# Designing a minibinder against a Nonomuraea protein

The target is a putative restriction endonuclease domain-containing protein from Nonomuraea.

Target sequence: MATGITGRKTRQHDTVRGPEPQPPSARTWGPGWGASGPTEDELRRERLWQDLIQDGWRAEIVGGRIIVSPWTERRHAQLVHRIQVQLFNIVVENGWEFYQTWSVHIPPARGDRRLPDLLVAPPDSPEFDDHQAYGYGTLLAVEITSSDNRVDDLEVKPAEYARAGIPIVLIVDEFTEPKAITLLWDPHDGEYRSMTKVSEGVPVELPEPFGIKLETDLIFR

Starting binder sequence: MKKYKKLTLKQAKRAAKLLKELRKKIKKHGKDPDDVVVINSKGEWIFFEDLRYHAEIYLKVIENGLPDSITEEQYEKAARTLSQLFPPQ

Predicted complex (target, then binder):
């Protein structure tokens, strides 16, 4: 079976601007919205999105449009779990955290966001607002493909995540033959400069700061 | 044609209730229901109002049988659409 292709690690993120301080008397919408906060139209969208999330809907915002997703299947959750098991020690040892319900801000539109299937980040990572991480402050996002929407998971979302500055993306694809894991890292100008793809049964090595191997046969079992 | 499992009456009633509540939320916040998209398990985008229409058709048929006003094709499309959004457990 073909092994993955390893690209070189050439760049780290040069600069990342954090959110501006809030004026003492201004309403607090979150640092990413700036001192004046969202416009009236943005606020209506934010309130709807929050209402949906509070009721348990899975929702993202892409191109200013709210996208509601169905519940995931048990198999999907099992894949996430098995990845978490293998990452558990390094995440705990470094004081990092796992998130499954925390969105990542997707520039350039202020309200656009994606919800990765699993996100790893330091607990003090910068936030666009209470509901959105800045991707450049995270460590790893995991995407598990759906049976028919593989273009979003293999092309659209990686480009979005690269723009957000997420350092490492792991794409888990059980709907290709053989089953495969694609690892992307070194985001630059809206694309990842490094890529490795491995088939089920071949370990995938995560770059720094993880530096560990994931056993793909244990993920896909 | 791929095989699929149709929603039971209980599942269909739950789906219809959730869509009705979602519609109320969309309008409550001053948004047009046509501005909301739902993605099914196949990754296909379905406008929210189209999904509500399918849910109404499906529920009518499984509660009351196929009426003259609804074709078998409309029923099968509604059944499939709901199964791709609210998959059975």
């Amino acid at each position: 079976m073909a092994t993955g292709i390893t690209g070189r690690k050439t760049r780290q993120h040069d600069t990342v601007r954090g959110p501006e301080p809030q004026p003492p008397s201004a309403r607090t919408w979150g640092p990413g919205w700036g001192a004046s906060g969202p416009t009236e139209d943005e606020l209506r969208r934010e309130r709807l999105w929050q209402d949906l999330i509070q009721d348990g809907w899975r929702a993202e915002i892409v191109g200013g449009r709210i996208i509601v997703s169905p519940w995931t299947e048990r198999r999907h959750a099992q894949l996430v779990h098995r990845i978490q098991v293998q990452l558990f020690n390094i995440v705990v040892e470094n004081g990092w955290e796992f998130y499954q319900t925390w969105s990542v801000h997707i520039p350039p539109a202020r309200g656009d966001r994606r919800l990765p299937d699993l996100l790893v980040a330091p607990p003090d990572s910068p936030e666009f607002d209470d509901h959105q991480a800045y991707g450049y402050g995270t460590l790893l996002a995991v995407e598990i493909t759906s049976s028919d929407n593989r273009v979003d998971d293999l092309e659209v979302k990686p480009a979005e995540y690269a723009r957000a500055g997420i350092p490492i993306v792991l794409i888990v694809d059980e709907f290709t033959e053989p089953k495969a894991i694609t690892l992307l890292w070194d985001p630059h100008d809206g694309e990842y400069r490094s890529m490795t793809k491995v088939s089920e049964g071949v370990p995938v090595e995560l770059p720094e700061p993880f530096g560990i191997k994931l056993e793909t046969d244990l993920i896909f079992r | 044609m791929k095989k699929y499992k149709k929603l039971t009456l209980k599942q269909a009633k739950r789906a219809a209730k959730l869509l009705k509540e979602l519609r109320k939320k969309i309008k409550k916040h001053g948004k047009d229901p046509d501005d909301v998209v739902v993605i099914n398990s196949k990754g296909e985008w379905i406008f929210f109002e189209d999904l509500r229409y399918h849910a109404e058709i499906y529920l009518k048929v499984i509660e009351n049988g196929l009426p003259d006003s609804i074709t078998e094709e409309q029923y099968e499309k509604a059944a499939r659409t709901l199964s791709q959004l609210f998959p059975p457990q």

Every structure and binding effect described here is a computed prediction, not a measurement.

## A binder loop and the first helix

What does Lys42Ile do in a loop of the binder? Predicted affinity stays about the same. The lysine lies against target Asp148 and forms a salt bridge with it, while its backbone hydrogen-bonds to target Asn149. Isoleucine only grazes the target's Ser146, Ser147 and Arg150. The salt bridge may be worth little here, as is common for charge pairs exposed to water. The starting sequence remains the working design, the one each mutant is compared with.

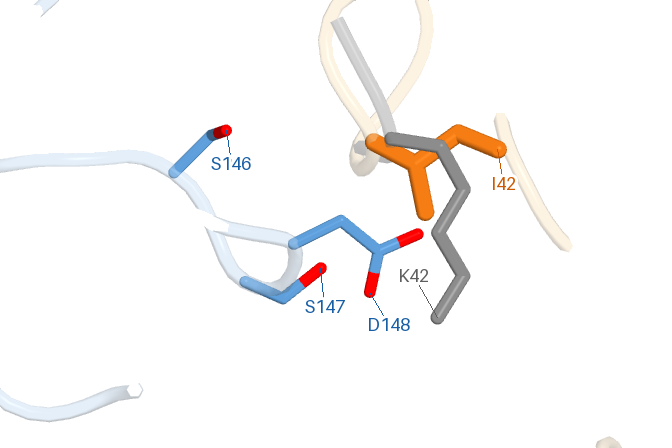
Lys42Ile near target Ser146, Ser147 and Asp148, with the old binder laid onto the new pose, the old side chain in gray, the new one in orange and target residues in blue. Each close-up shows one of several predicted models, with close polar atoms joined by dashes; a bond that most other predictions lack is treated as absent in the text.

How does Ile26Gln fare in the binder's first helix? This mutant ranks far lower. Isoleucine rests against target Leu48, pairing two nonpolar side chains. With glutamine, the binder cannot be placed reliably on the target, so there are no new contacts to examine. A polar amide is probably a poor partner for that leucine.

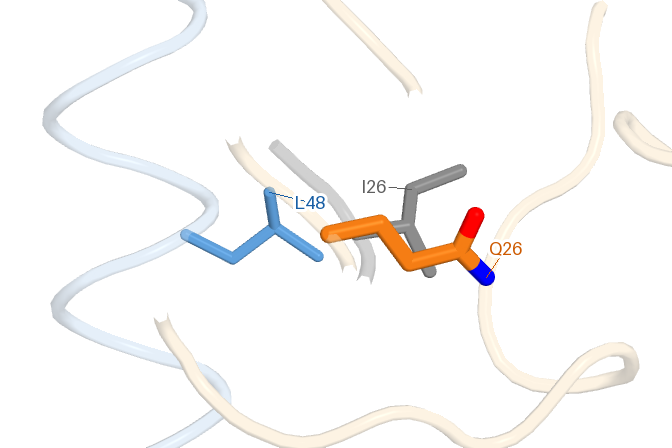
Ile26Gln beside target Leu48.

What about Lys25Ile, one position earlier? The binder is predicted to bind more weakly. Lysine lies along target Asp51 and Asp55 and forms salt bridges with both. Isoleucine touches target Leu52 and Asp55 but has no charge to offer. Elsewhere, binder Val37 gains contact with target Ile67, and binder Lys31 comes near the similarly charged target Arg45. The added nonpolar contact apparently does not repay the lost salt bridges, and Lys25 stays.

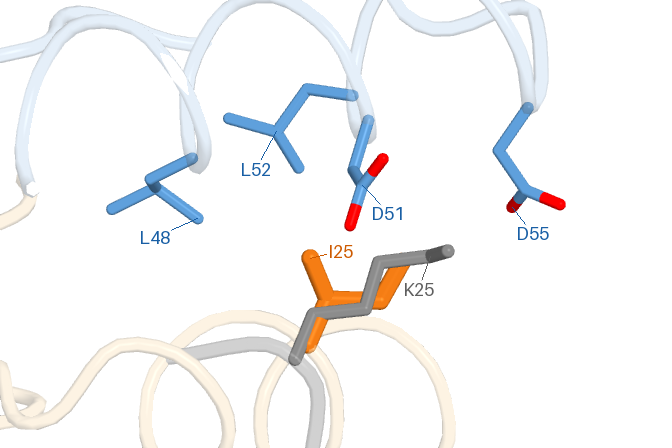
Lys25Ile among target Leu48, Asp51, Leu52 and Asp55.

## Along the first strand and first helix

Does Val38Met, in the binder's first strand, make a difference? It ranks about level with the working design. Valine just brushes target Val68, whereas the longer methionine settles against both Val68 and Trp57. Binder Lys25 also picks up contact with target Leu48. More contact need not mean a better predicted binder, and the replacement is not kept.

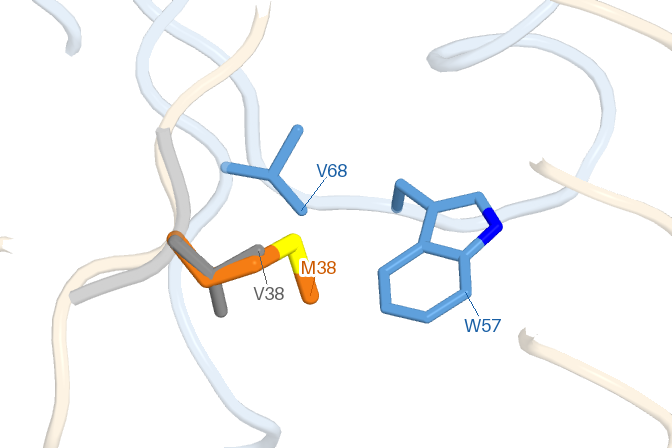
Val38Met with target Trp57 and Val68.

What happens next door with Val37Trp? Predicted affinity falls. Both residues touch target Arg65 and make backbone hydrogen bonds with target Ile66 and Val68, as paired strands do in a sheet. Binder Ile39 even gains contact with target Ser69. These contacts do not explain the drop, though the bulky ring may suit this strand less well than compact, branched valine.

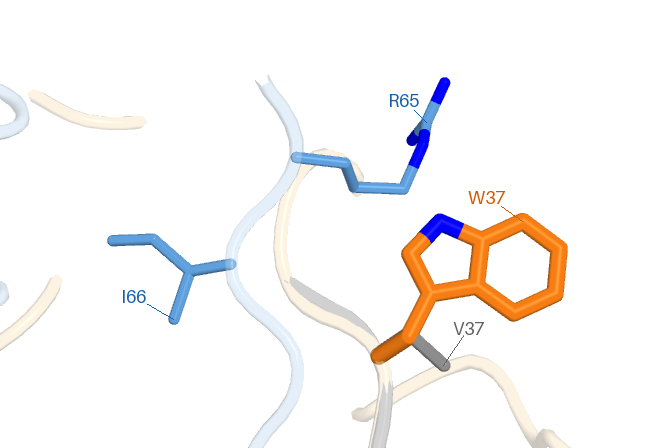
Val37Trp next to target Arg65 and Ile66.

How does the binder respond to Lys27Glu, a charge reversal in its first helix? It is predicted to bind more tightly. Neither residue makes a lasting contact with the target, but binder Asp35 gains a backbone hydrogen bond with target Ile66, and binder Val38 now meets target Pro70. The effect seems indirect, perhaps a change in charge balance that helps the first strand settle. Glu27 enters the working design.

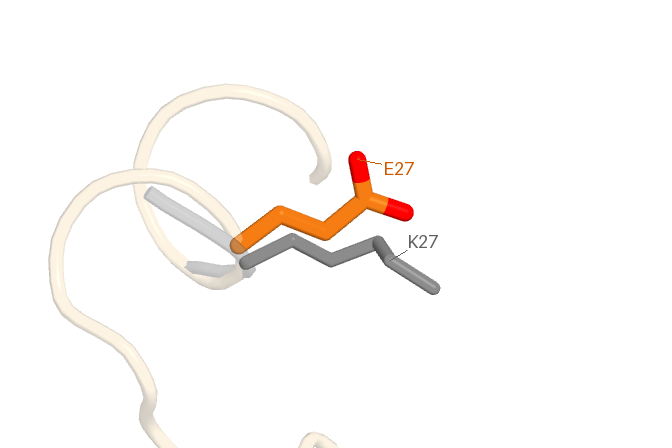
Lys27Glu, with no target residue near enough to be drawn.

Back on the first strand, what comes of Ile39Phe? The mutant is a poorer predicted binder. Like isoleucine, phenylalanine touches target Ile67 and shares a backbone hydrogen bond with target Val68. However, binder Trp45 loses its own contact with Ile67, while binder Leu22 gains one with target Leu52. The larger ring may crowd the tryptophan away from their shared partner.

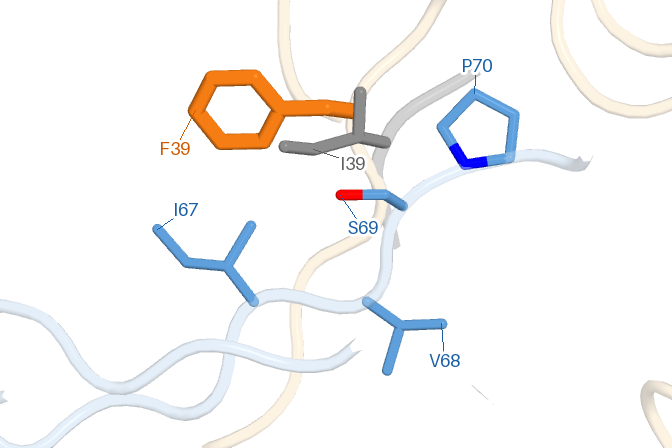
Ile39Phe alongside target Ile67, Val68, Ser69 and Pro70.

Where does His29Glu, near the end of the first helix, rank? It comes far below the working design. Histidine nestles against target Arg47, Leu48 and Asp51 and hydrogen-bonds to that aspartate. The glutamate mutant yields no dependable binding geometry. A likely reason is that it removes a well-fitted hydrogen-bonding ring and puts a negative charge beside an acidic residue.

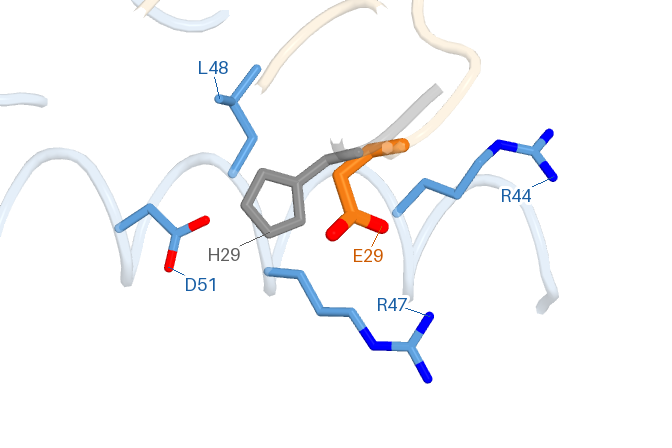
His29Glu facing target Arg44, Arg47, Leu48 and Asp51.

What is the effect of Val36Arg in the first strand? It is expected to reduce affinity sharply. Valine makes only glancing contact with target Leu48, Arg65, Ile66 and Val68. With arginine the binder shifts: position 36 makes a backbone hydrogen bond with target Ile66, and binder Val38 pairs with the backbone of target Ile66 and Val68. Binder Lys31 loses its salt bridge to target Asp41 and its contacts with target Arg44 and Arg45. A long, positive side chain probably fits badly in this arginine-rich area, forcing the strand to realign.

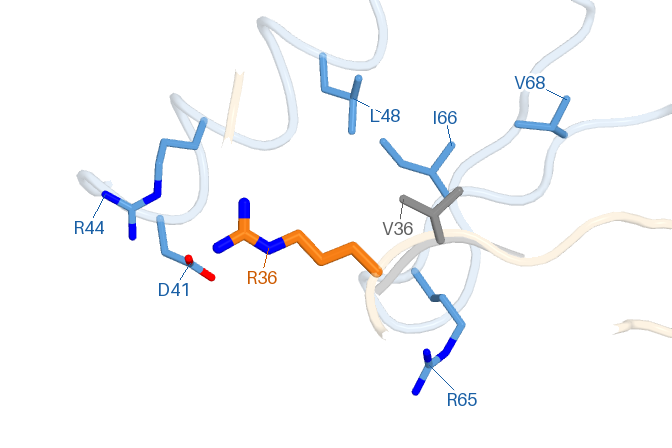
Val36Arg amid target Asp41, Arg44, Leu48, Arg65, Ile66 and Val68.

What if binder position 39 takes a charge, as in Ile39Glu? Predicted affinity rises. Glutamate keeps the backbone hydrogen bond with target Val68 and trades contact with Ile67 for a hydrogen bond to target Ser69, although it sits near the like-charged target Glu60. Nearby, binder Lys42 gains backbone hydrogen bonds to target Ser146 and Asp148, and binder Glu44 reaches Asp148 too. These additions plausibly outweigh the repulsion, and unlike phenylalanine, glutamate does not cost binder Trp45 its contact. Glu39 is carried forward.

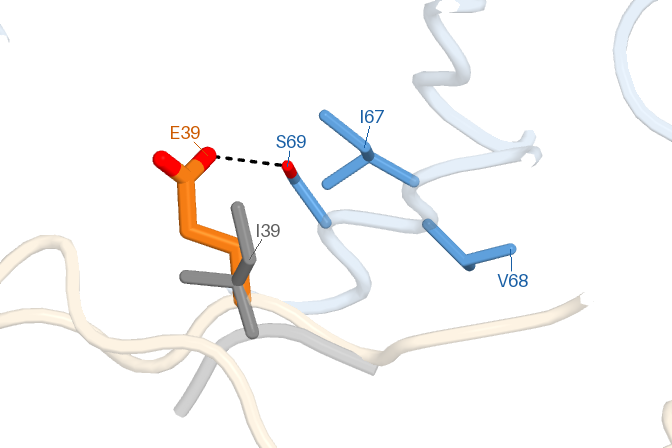
Ile39Glu with target Ile67, Val68 and Ser69.

## The third helix and second strand

Does Leu85Phe, in the binder's third helix, move the ranking? It leaves it essentially unchanged. Leucine leans on target Pro70, while phenylalanine finds no consistent partner. Meanwhile, binder Glu39 touches target Ile67, and binder Ser41 hydrogen-bonds to target Glu73. The gains and the loss may cancel, and the working design keeps Leu85.

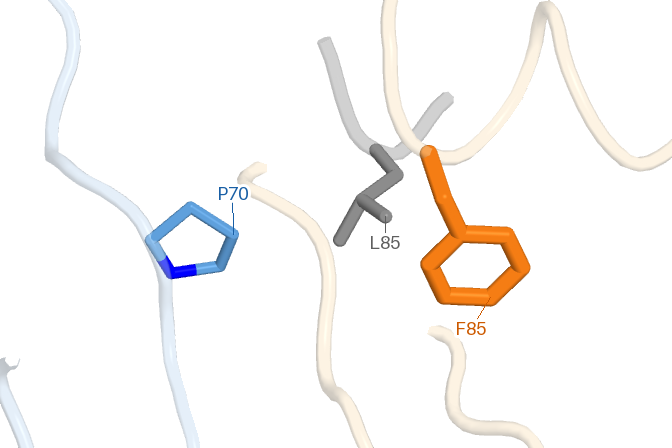
Leu85Phe near target Pro70.

What follows when Gly43Thr adds a side chain to the second strand? The mutant is predicted to bind much more weakly. Glycine makes a backbone hydrogen bond to target Asn149, whereas threonine meets target Val151 and the binder moves. Binder Lys42 loses its hydrogen bond to target Ser146 and its packing against Asp148, and binder Glu39 approaches the negative target Asp152, although binder Glu44 escapes a similar repulsion from Asp148. Glycine's small size and backbone freedom probably let this segment sit close to the target's loop.

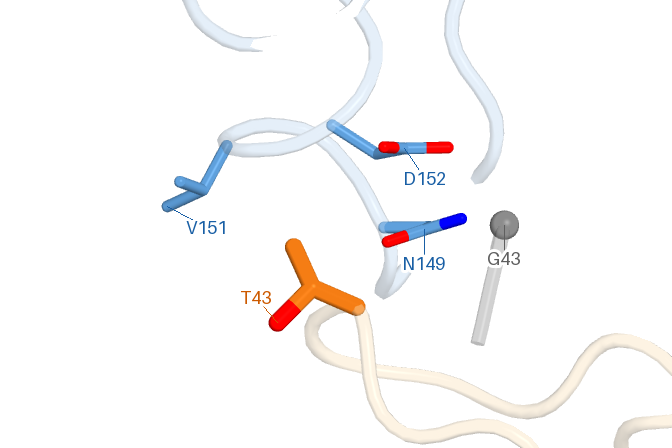
Gly43Thr near target Asn149, Val151 and Asp152, with the old binder laid onto the new pose.

## The binder's helices and tail

How does a nonpolar replacement, His29Leu, fare in the first helix? Predicted affinity falls steeply. Leucine still touches target Arg47 and Leu48, but the contact and hydrogen bond with Asp51 are gone. The losses spread: binder Lys25 gives up its salt bridge with target Asp51 and its packing against Asp55, and binder Leu22 leaves target Trp57. Binder Val38 does gain contact with target Val68. Together with the glutamate mutant, this suggests that histidine positions the helix through a combination of shape and hydrogen bonding that neither substitute supplies.

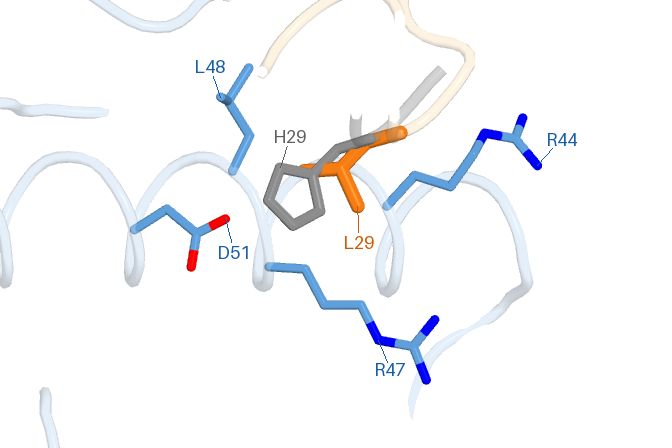
His29Leu opposite target Arg44, Arg47, Leu48 and Asp51.

What does Phe86Trp do in the binder's tail? The mutant is about as good a predicted binder as the working design. Phenylalanine lies against target Pro70 and Trp71, while tryptophan holds no stable contact. The contacts do not show why this loss costs so little. Phe86 is retained.

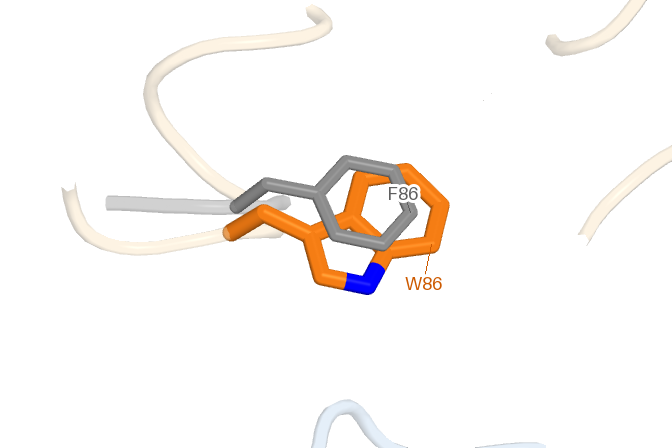
Phe86Trp, with the old binder laid onto the new pose and no target residue close enough to draw.

Does Arg52Glu, in the second helix, change anything? It is expected to enhance affinity. Neither residue engages the target steadily, and the changes elsewhere are losses: binder Lys42 gives up packing and a backbone hydrogen bond with target Asp148, and binder Gly43 loses its bond to target Asn149. The contacts therefore do not explain the result. As with Lys27Glu, a positive residue becomes negative, so longer-range electrostatics or the binder's own fold may be involved. Glu52 joins the working design.

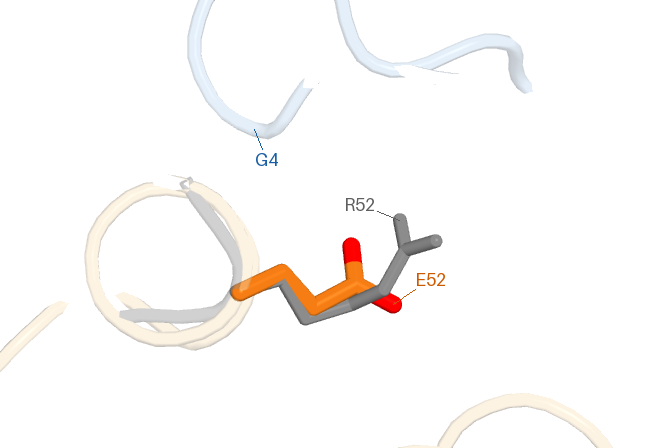
Arg52Glu and target Gly4, with the old binder laid onto the new pose.

What comes of Leu18Trp in the first helix? The mutant ranks higher. Leucine touches only target Trp57, whereas tryptophan spreads across the target's Trp57, Val68, Ser69, Pro70 and Trp71. The binder shifts, bringing its Arg14 onto target Trp71 and its Glu21 and Lys25 onto target Trp57, while its Pro87 leaves Trp71. The broad ring seems to cover a largely nonpolar patch that leucine is too small to span. Trp18 is kept.

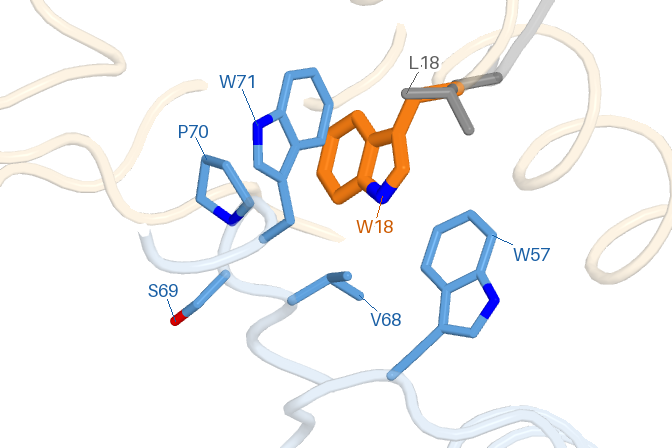
Leu18Trp with target Trp57, Val68, Ser69, Pro70 and Trp71.

## The interface as a whole

The best design overall carries Leu18Trp + Lys27Glu + Ile39Glu + Arg52Glu. It ranks far higher than the start, and its interface is predicted with confidence.

Final binder sequence: MKKYKKLTLKQAKRAAKWLKELRKKIEKHGKDPDDVVVENSKGEWIFFEDLEYHAEIYLKVIENGLPDSITEEQYEKAARTLSQLFPPQ

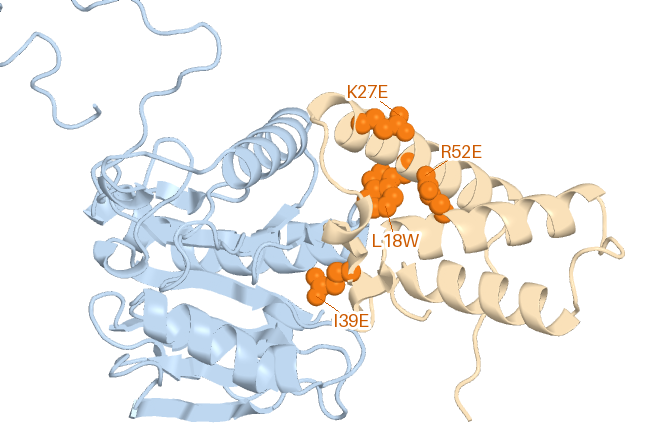
The whole final complex, with the target in pale blue, the binder in pale orange and side chains that differ from the start as orange spheres.

Along the binder's first helix, the predictions favor a large aromatic residue at position 18 for the patch around target Trp57 and Pro70, with Leu22 beside it and nonpolar isoleucine at 26. Target Asp51 and Asp55 are best met by a positive side chain at binder position 25 and a hydrogen-bonding histidine at 29.

On the first strand, they favor backbone pairing with target Ile66 and Val68, with compact valines at binder positions 36 and 37. Glutamate is preferred at 39, although its hydrogen bond to target Ser69 does not persist in the final model. On the second strand, binder Gly43 appears to need its small size, while Trp45 covers target Val62 and Ile67. Away from direct contact, glutamate ranks above the original positive residues at binder positions 27 and 52. Positions 38, 42, 85 and 86 each tolerate the one replacement tried.

The predictions weigh most heavily against glutamine at binder position 26, glutamate or leucine at 29, arginine at 36 and threonine at 43. They also disfavor trading Lys25 for isoleucine and placing bulky aromatic rings at 37 or 39.